Notebook: redesigning a 93-residue minibinder against FAM72A

The starting design is a 93-residue minibinder set against Protein FAM72A from Lophotrochozoa; the target sequence used may be one domain of the protein. These are computer predictions of binding, resting on how a model judges each interface; structures and outcomes alike are computed, and nothing here is measured.

Target sequence: MPEKDVLPTFENKRVVELTCKFCGNVVCDRGMKAILLADAAVELYSTDLPPADSVALINASYQTEKCKCRIKDIACLGCGNVVGYTVVQPCRLCLESCNNGHFWMFLSQGVDAMDRVDHTGTSILLWGQLQLEEARLREKRSDFSLECCR
Starting binder sequence: NSSPFIINIDGPEEIHEFNAMDNEEELEEFLDAFEKLQEVQLPLLFENNLDEAIEELKEILEKYKEEGASSFTISFLEGILKRLEERRERERQ

In silico complex, binder last:
Amino acid sequence: MPEKDVLPTFENKRVVELTCKFCGNVVCDRGMKAILLADAAVELYSTDLPPADSVALINASYQTEKCKCRIKDIACLGCGNVVGYTVVQPCRLCLESCNNGHFWMFLSQGVDAMDRVDHTGTSILLWGQLQLEEARLREKRSDFSLECCR
Amino acid sequence: NSSPFIINIDGPEEIHEFNAMDNEEELEEFLDAFEKLQEVQLPLLFENNLDEAIEELKEILEKYKEEGASSFTISFLEGILKRLEERRERERQ
């Protein structure tokens, strides 16, 4: 077996928040800027989980022209404009080629990106720090939920 | 149109690290797991299915572990589960 025990990590990539260019709603809070595998002139953003409560899949899935991947378009729930796509069935060639293991993509034409900062508010949040930052946010919300005490 | 996947903007050196599936059996296994994951993840677009998605993914992961699935497939599913559990904890607070 070749060495493939762990998915690639992009620990030093910046975490971005993505907002819909058409209505301003946040559509993703954990984006990664990247370029399209088949065309380095195309820049876009990817994420690892379905965006929560902000987008919908629309239309039937379709196959891309140069490979056998099937994708579905993603629309902003706030305005209905297409802002990206998700891979619903990856093909072998694309999966074996270099990619970051993300299956949710946002088009740079449909979203604006802003770097997120870490818990101190002074440093850019990186993907390698993301799990730790989520844990710290969980702790802060637990502490501040006590306002209901008085 | 071209491939829908992306590469790291930092350059081609990271391309070689993601060549993790080099036989047909592991690819078919991953694609099967991916399909099951999609069925669990699509309801997450509506937020109110997070508990169900986590429990279903745990069952899927346990089944693949019992069947001796590749470390690539297991690590992929475990990564998604961990991130979903973190999202649930955030929302419950």

In the modelled complex, the binder's first loop runs beside the target's I35 and L37, and F5 and I7 of the binder pair with them backbone to backbone. The binder's helix 1 lies over a mostly greasy stretch of the target: F34 meets V88, P90 and F103, while L42 and L45 meet L57 and W104. The binder's helix 3 covers another patch, where R83 forms a salt bridge with the target's D48 and R90 forms one with E134. This design is the first reference. Each variant is compared with the current reference and replaces it only if predicted binding improves.

The first variant carries Q to F at position 38, in helix 1 of the binder. In the reference, the Q38 side chain hydrogen-bonds to the backbone of the target's V87. The predicted effect is negative, a plain loss, and the reference stays. The model gives no reliable placement for F38, so its new contacts can't be read. A likely reason is that phenylalanine's side chain cannot hydrogen-bond, which would leave the V87 backbone without that partner.

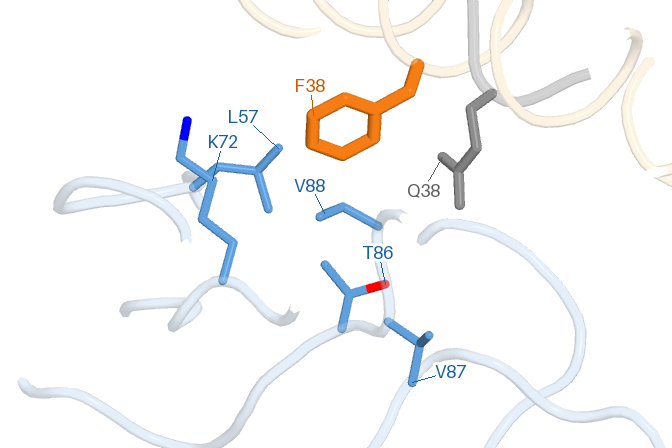
Close-up of Q to F at position 38, with the old side chain in gray, the new one in orange and the target's residues, including V87 and V88, in blue. Only one of the repeated predictions is pictured each time, with dashes for its possible hydrogen bonds; the text goes by what most predictions agree on, which may be fewer bonds.

The next variant combines three mutations: E to Y at position 26 and L to K at position 44, both in helix 1, and E to L at position 86 in helix 3. Neither E26 nor L44 has a steady contact with the target, while E86 lightly grazes the target's Q131, E134 and R138. Predicted binding is reduced, and the reference is kept. None of the three new side chains is placed with confidence. The contacts do not show which mutation is responsible, or whether the loss is shared.

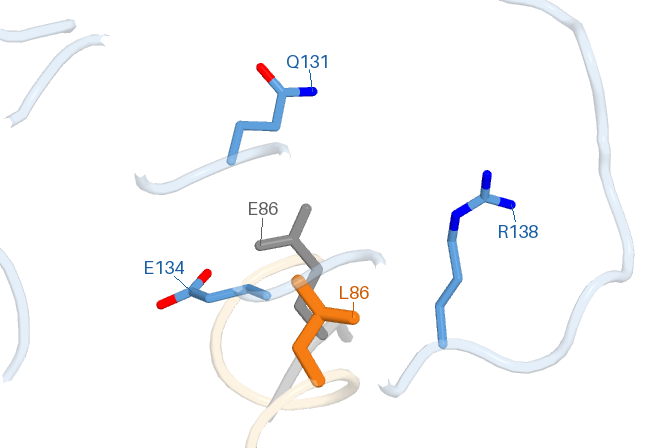
Close-up of E to L at position 86, beside the target's Q131, E134 and R138.

Now R to Q at position 87, in helix 3. R87 lies against the target's L49, and its side chain hydrogen-bonds to the backbone of P50. Predicted binding is essentially unchanged, so the reference stays as it is. Q87 makes no steady contact with the target, yet the loss costs little in silico. Perhaps the binder's neighboring R83 and L84, which also touch L49, hold this patch well enough.

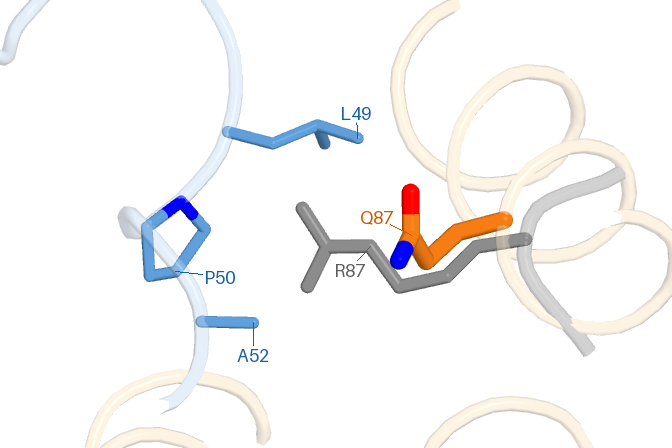
Close-up of R to Q at position 87, near the target's L49, P50 and A52.

Another triple variant follows: I to F at position 7 and I to L at position 15, both in the first loop, with G to V at position 79 in helix 3. I7 pairs backbone to backbone with the target's I35 and also rests against I35 and L37. I15 and G79 have no steady target contact. The variant underperforms the reference in silico, which therefore stands. No trustworthy pose comes back. Phenylalanine is bulkier than isoleucine and may crowd the site at position 7, but the other two mutations could equally be at fault.

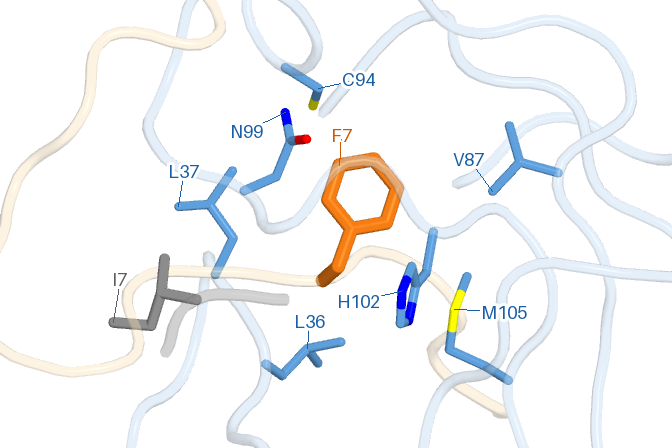
Close-up of I to F at position 7, laid onto the earlier design's pose, with the target's L37, V87 and N99 among the residues drawn.

The following variant has E to A at position 14 and I to L at position 15 in the loop, plus F to M at position 46 in helix 1. E14 just grazes the target's F10; I15 and F46 touch nothing on the target steadily. The outcome is a predicted loss, and the reference is unchanged. The new side chains cannot be placed dependably. With such sparse contacts at all three positions, the interface offers no clear explanation.

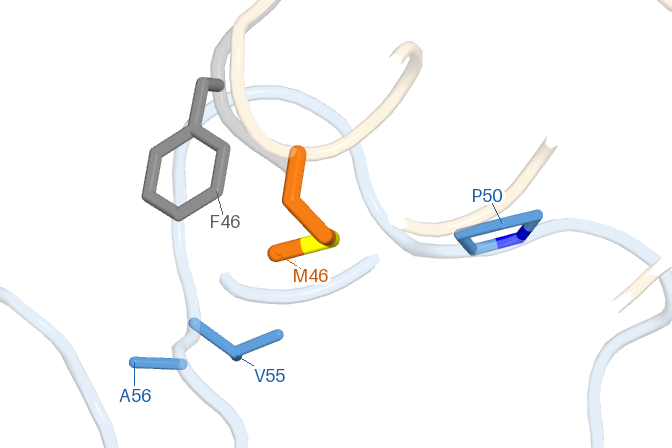
Close-up of F to M at position 46, laid onto the earlier design's pose, near the target's P50, V55 and A56.

Position 26 returns on its own, this time as E to L. As before, E26 sits in helix 1 without a steady target contact. The predicted effect is negative, and E26 is retained. L26 has no confident placement. Since the old residue does little at the interface, the contacts do not account for the loss; one possibility is that trading a charge for a greasy side chain here disfavors the binder's own fold.

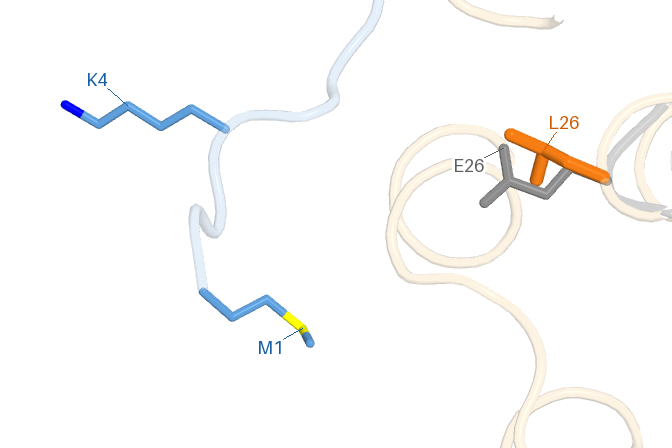
Close-up of E to L at position 26, with the target's M1 and K4 drawn.

Position 14 is also revisited alone, with E to I. E14 makes only a slight contact with the target's F10. This time the predicted loss is large, and the reference holds. The model does not settle on a pose for I14. Isoleucine, like the alanine tried here earlier in company, removes the negative charge, which may matter more than the faint contact suggests.

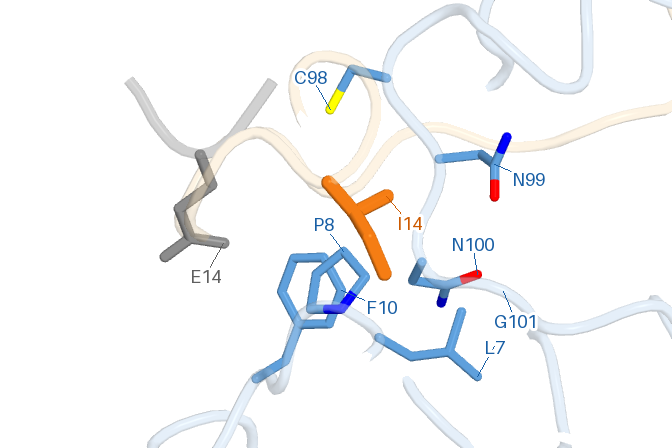
Close-up of E to I at position 14, laid onto the earlier design's pose, with the target's F10, C98 and N99 among the residues drawn.

In helix 3, the next mutation is F to L at position 76. F76 sits against the target's L7 and F103. The variant underperforms in silico, so phenylalanine stays in the reference. L76 is not placed reliably. Leucine is greasy too, but it is smaller and lacks an aromatic ring, so it probably fills the space beside L7 and F103 less well.

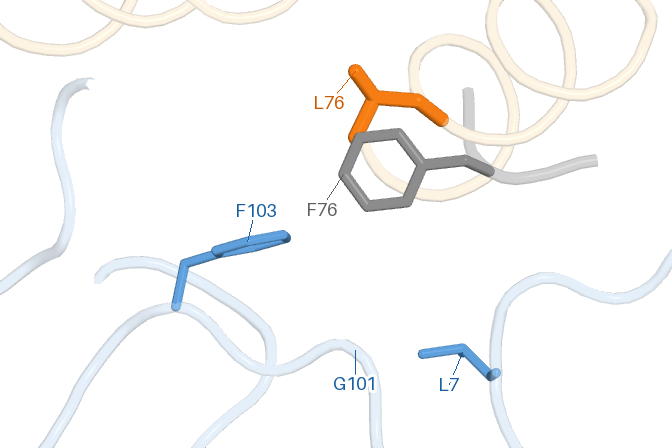
Close-up of F to L at position 76, near the target's L7, G101 and F103.

Three mutations come together next: E to Q at position 17 in the loop, Q to R at position 41 in helix 1, and E to P at position 86 in helix 3. E17 has no steady target contact, Q41 lies against the target's P50, and E86 skims Q131, E134 and R138. A large predicted loss results, and none of the three is carried forward. No dependable pose is available. Proline tends to break helices, so P86 is a natural suspect, though the variant cannot separate its effect from the others.

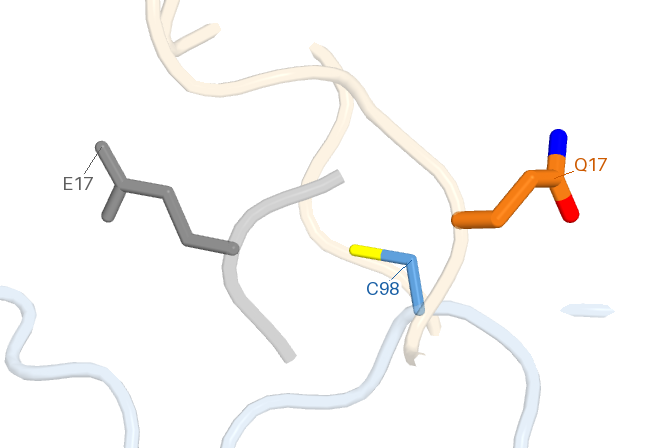
Close-up of E to Q at position 17, laid onto the earlier design's pose, with the target's C98 drawn.

At position 7, the mutation is now I to H, alone. I7 pairs with the target's I35 through the backbone and has its side chain against I35 and L37. Predicted binding is improved, a plain gain, and H7 enters the reference. The histidine keeps every one of those contacts. Elsewhere on the binder, L27 now reaches the target's E96 and L31 reaches L95, while F5 leaves V87. Histidine is more polar than isoleucine and may suit a partly exposed spot, but the contacts do not clearly explain the gain.

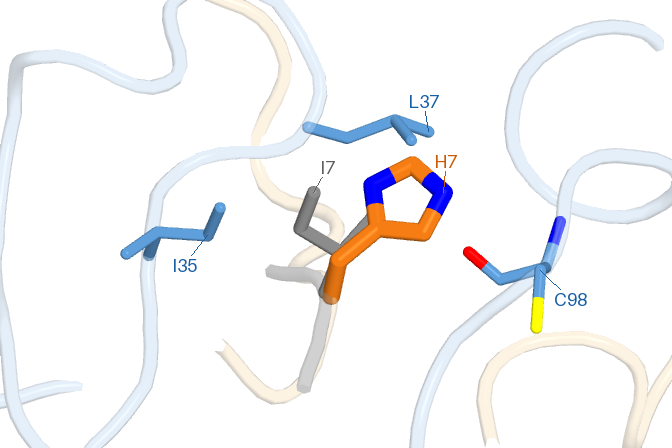
Close-up of I to H at position 7, beside the target's I35, L37 and C98.

With H7 in place, the next variant is N to I at position 19, in the loop before helix 1. N19 has no steady contact with the target. The result is a large predicted loss, and the reference keeps N19. I19 has no confident pose. The contacts give no direct cause; a greasy side chain in place of a polar one may simply be poorly tolerated in this loop.

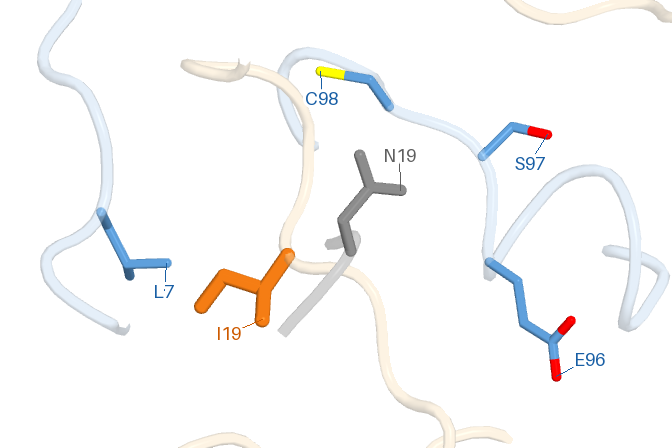
Close-up of N to I at position 19, laid onto the earlier design's pose, with the target's L7, E96, S97 and C98 drawn.

At the far end of the binder, Q becomes Y at position 93. Q93 only brushes the target's R141. Predicted binding is unchanged to any meaningful degree, and Q93 remains. Y93 brushes R141 just as lightly, so the larger aromatic ring appears to find nothing more to hold at this edge.

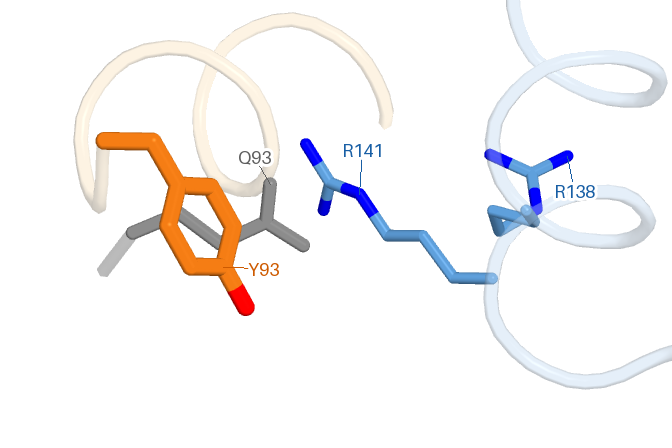
Close-up of Q to Y at position 93, near the target's R138 and R141.

Back in helix 1, the mutation is L to W at position 27. In the current reference, L27 rests against the target's R92, L95 and E96. The variant outperforms the reference in silico, and W27 is carried forward alongside H7. The binder's pose shifts: W27 keeps R92 and L95, gives up E96, and adds P90 and C91. Its large aromatic side chain probably covers more of this mostly greasy patch than leucine can.

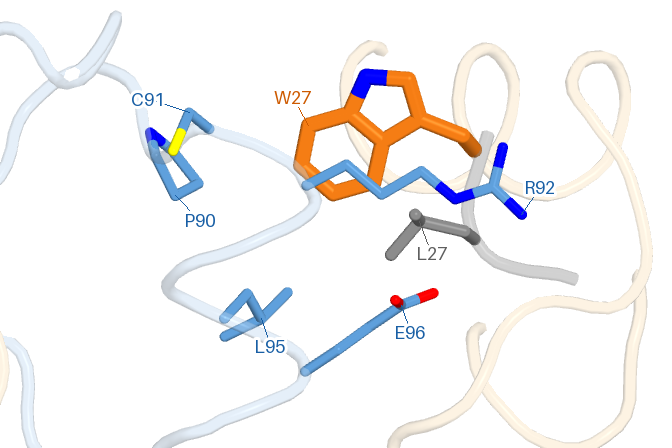
Close-up of L to W at position 27, among the target's P90, C91, R92, L95 and E96.

The next variant brings S to P at position 2 and P to S at position 12, both in the first loop, and R to K at position 83 in helix 3. S2 touches the target's K66 and P12 touches T9. R83 lies against D48 and L49 and forms a salt bridge with D48, but it also sits close to R30, a like charge. The predicted effect is positive, a plain gain, and all three mutations join the reference. P2 and S12 lose their steady contacts, while K83 keeps the D48 salt bridge and is no longer listed close to R30. The pose shifts again, and H16 and F18 of the binder now pair backbone to backbone with the target's C98 and E96. Easing the repulsion near R30 may help, but the gain belongs to the three mutations together.

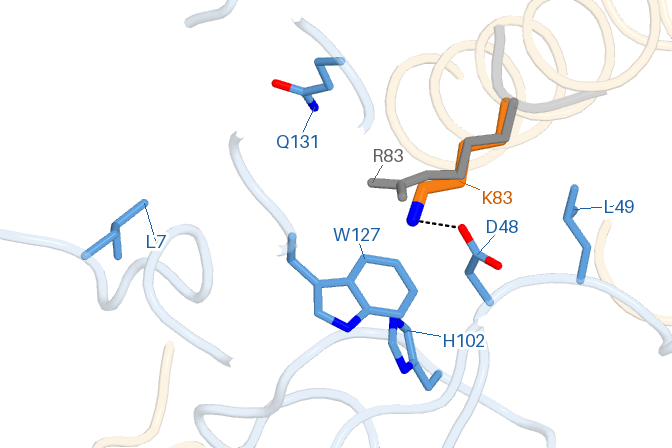
Close-up of R to K at position 83, with the target's D48 and L49 among the residues drawn.

Position 17 comes up again, now as E to M alone. E17 lightly touches the target's L93, E96 and S97. The predicted loss is large, and E17 stays. In the shifted pose, M17 skims V6 and L7 instead, and the backbone pairings of H16 with C98 and F18 with E96 disappear. Losing those two pairings is a plausible reason for the drop.

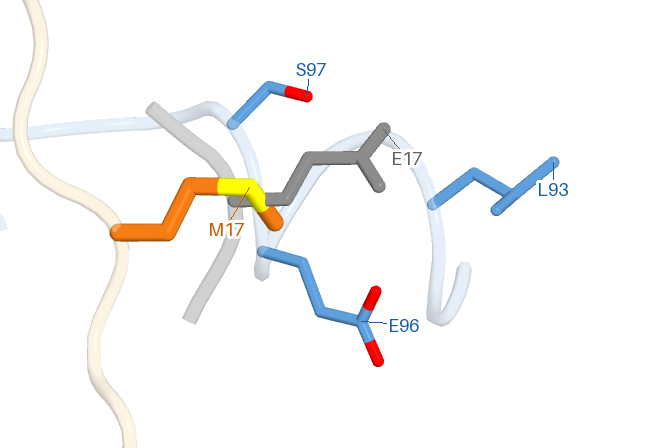
Close-up of E to M at position 17, near the target's L93, E96 and S97.

The next mutation is M to V at position 21, just ahead of helix 1. The backbone of M21 hydrogen-bonds to the target's R92 and E96, and its side chain lies against both. Predicted binding is about level with the reference, which keeps M21. V21 retains only the backbone bond to R92. Valine is smaller, which fits the lost side-chain contact, while new contacts from the binder's S3, F18 and A20 may make up the difference.

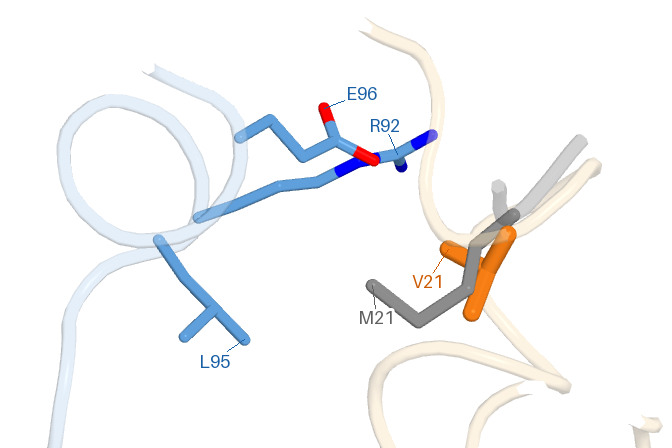
Close-up of M to V at position 21, beside the target's R92, L95 and E96.

The final reference therefore carries five mutations from the start: S to P at 2, I to H at 7, P to S at 12, L to W at 27 and R to K at 83. It is the overall best of the series, with a large predicted gain over the starting design and a confidently modelled interface.

Final binder sequence: NPSPFIHNIDGSEEIHEFNAMDNEEEWEEFLDAFEKLQEVQLPLLFENNLDEAIEELKEILEKYKEEGASSFTISFLEGILKKLEERRERERQ

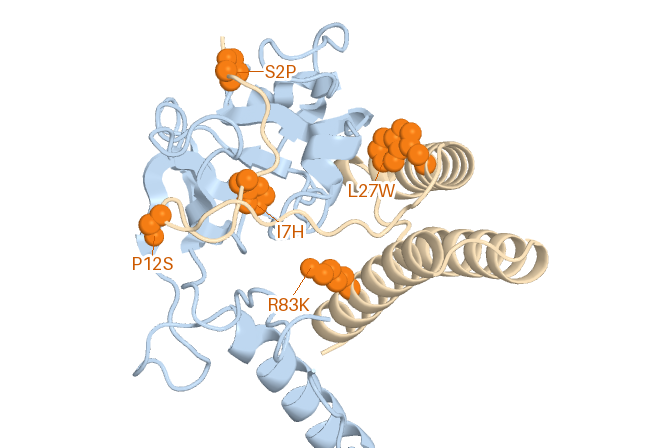
The whole final complex, with the target in pale blue, the binder in pale orange and the side chains that differ from the start as orange spheres.

What the predictions favor for this target is a broad, greasy helix 1 with polar groups at a few set points. Position 27 wants a large aromatic side chain against the target's P90, C91, R92 and L95; tryptophan is preferred to leucine. Position 76 favors phenylalanine over leucine near F103. F34, L42 and L45 also cover greasy target residues, including V88, P90 and W104, but they are never varied, so their importance is inferred from contacts alone.

Position 38 needs a side chain that can hydrogen-bond to the backbone of V87, as glutamine does and phenylalanine cannot. Position 83 suits a positive charge facing D48; lysine may be better than arginine because R30 is near, though that change is never tested alone. At position 7, histidine is favored over isoleucine, while phenylalanine remains unresolved because it arrives with other mutations.

The predictions also advise against judging a position by its contacts alone. E14, E17, N19 and E26 touch the target weakly or not at all, yet replacing any of them with a greasy residue lowers predicted binding. By contrast, positions 21, 87 and 93 each tolerate the one change tried there. The safest course is to keep the backbone pairings with E96 and C98, enlarge greasy contacts where the target is greasy, and avoid adding greasy side chains where the binder has none facing the target.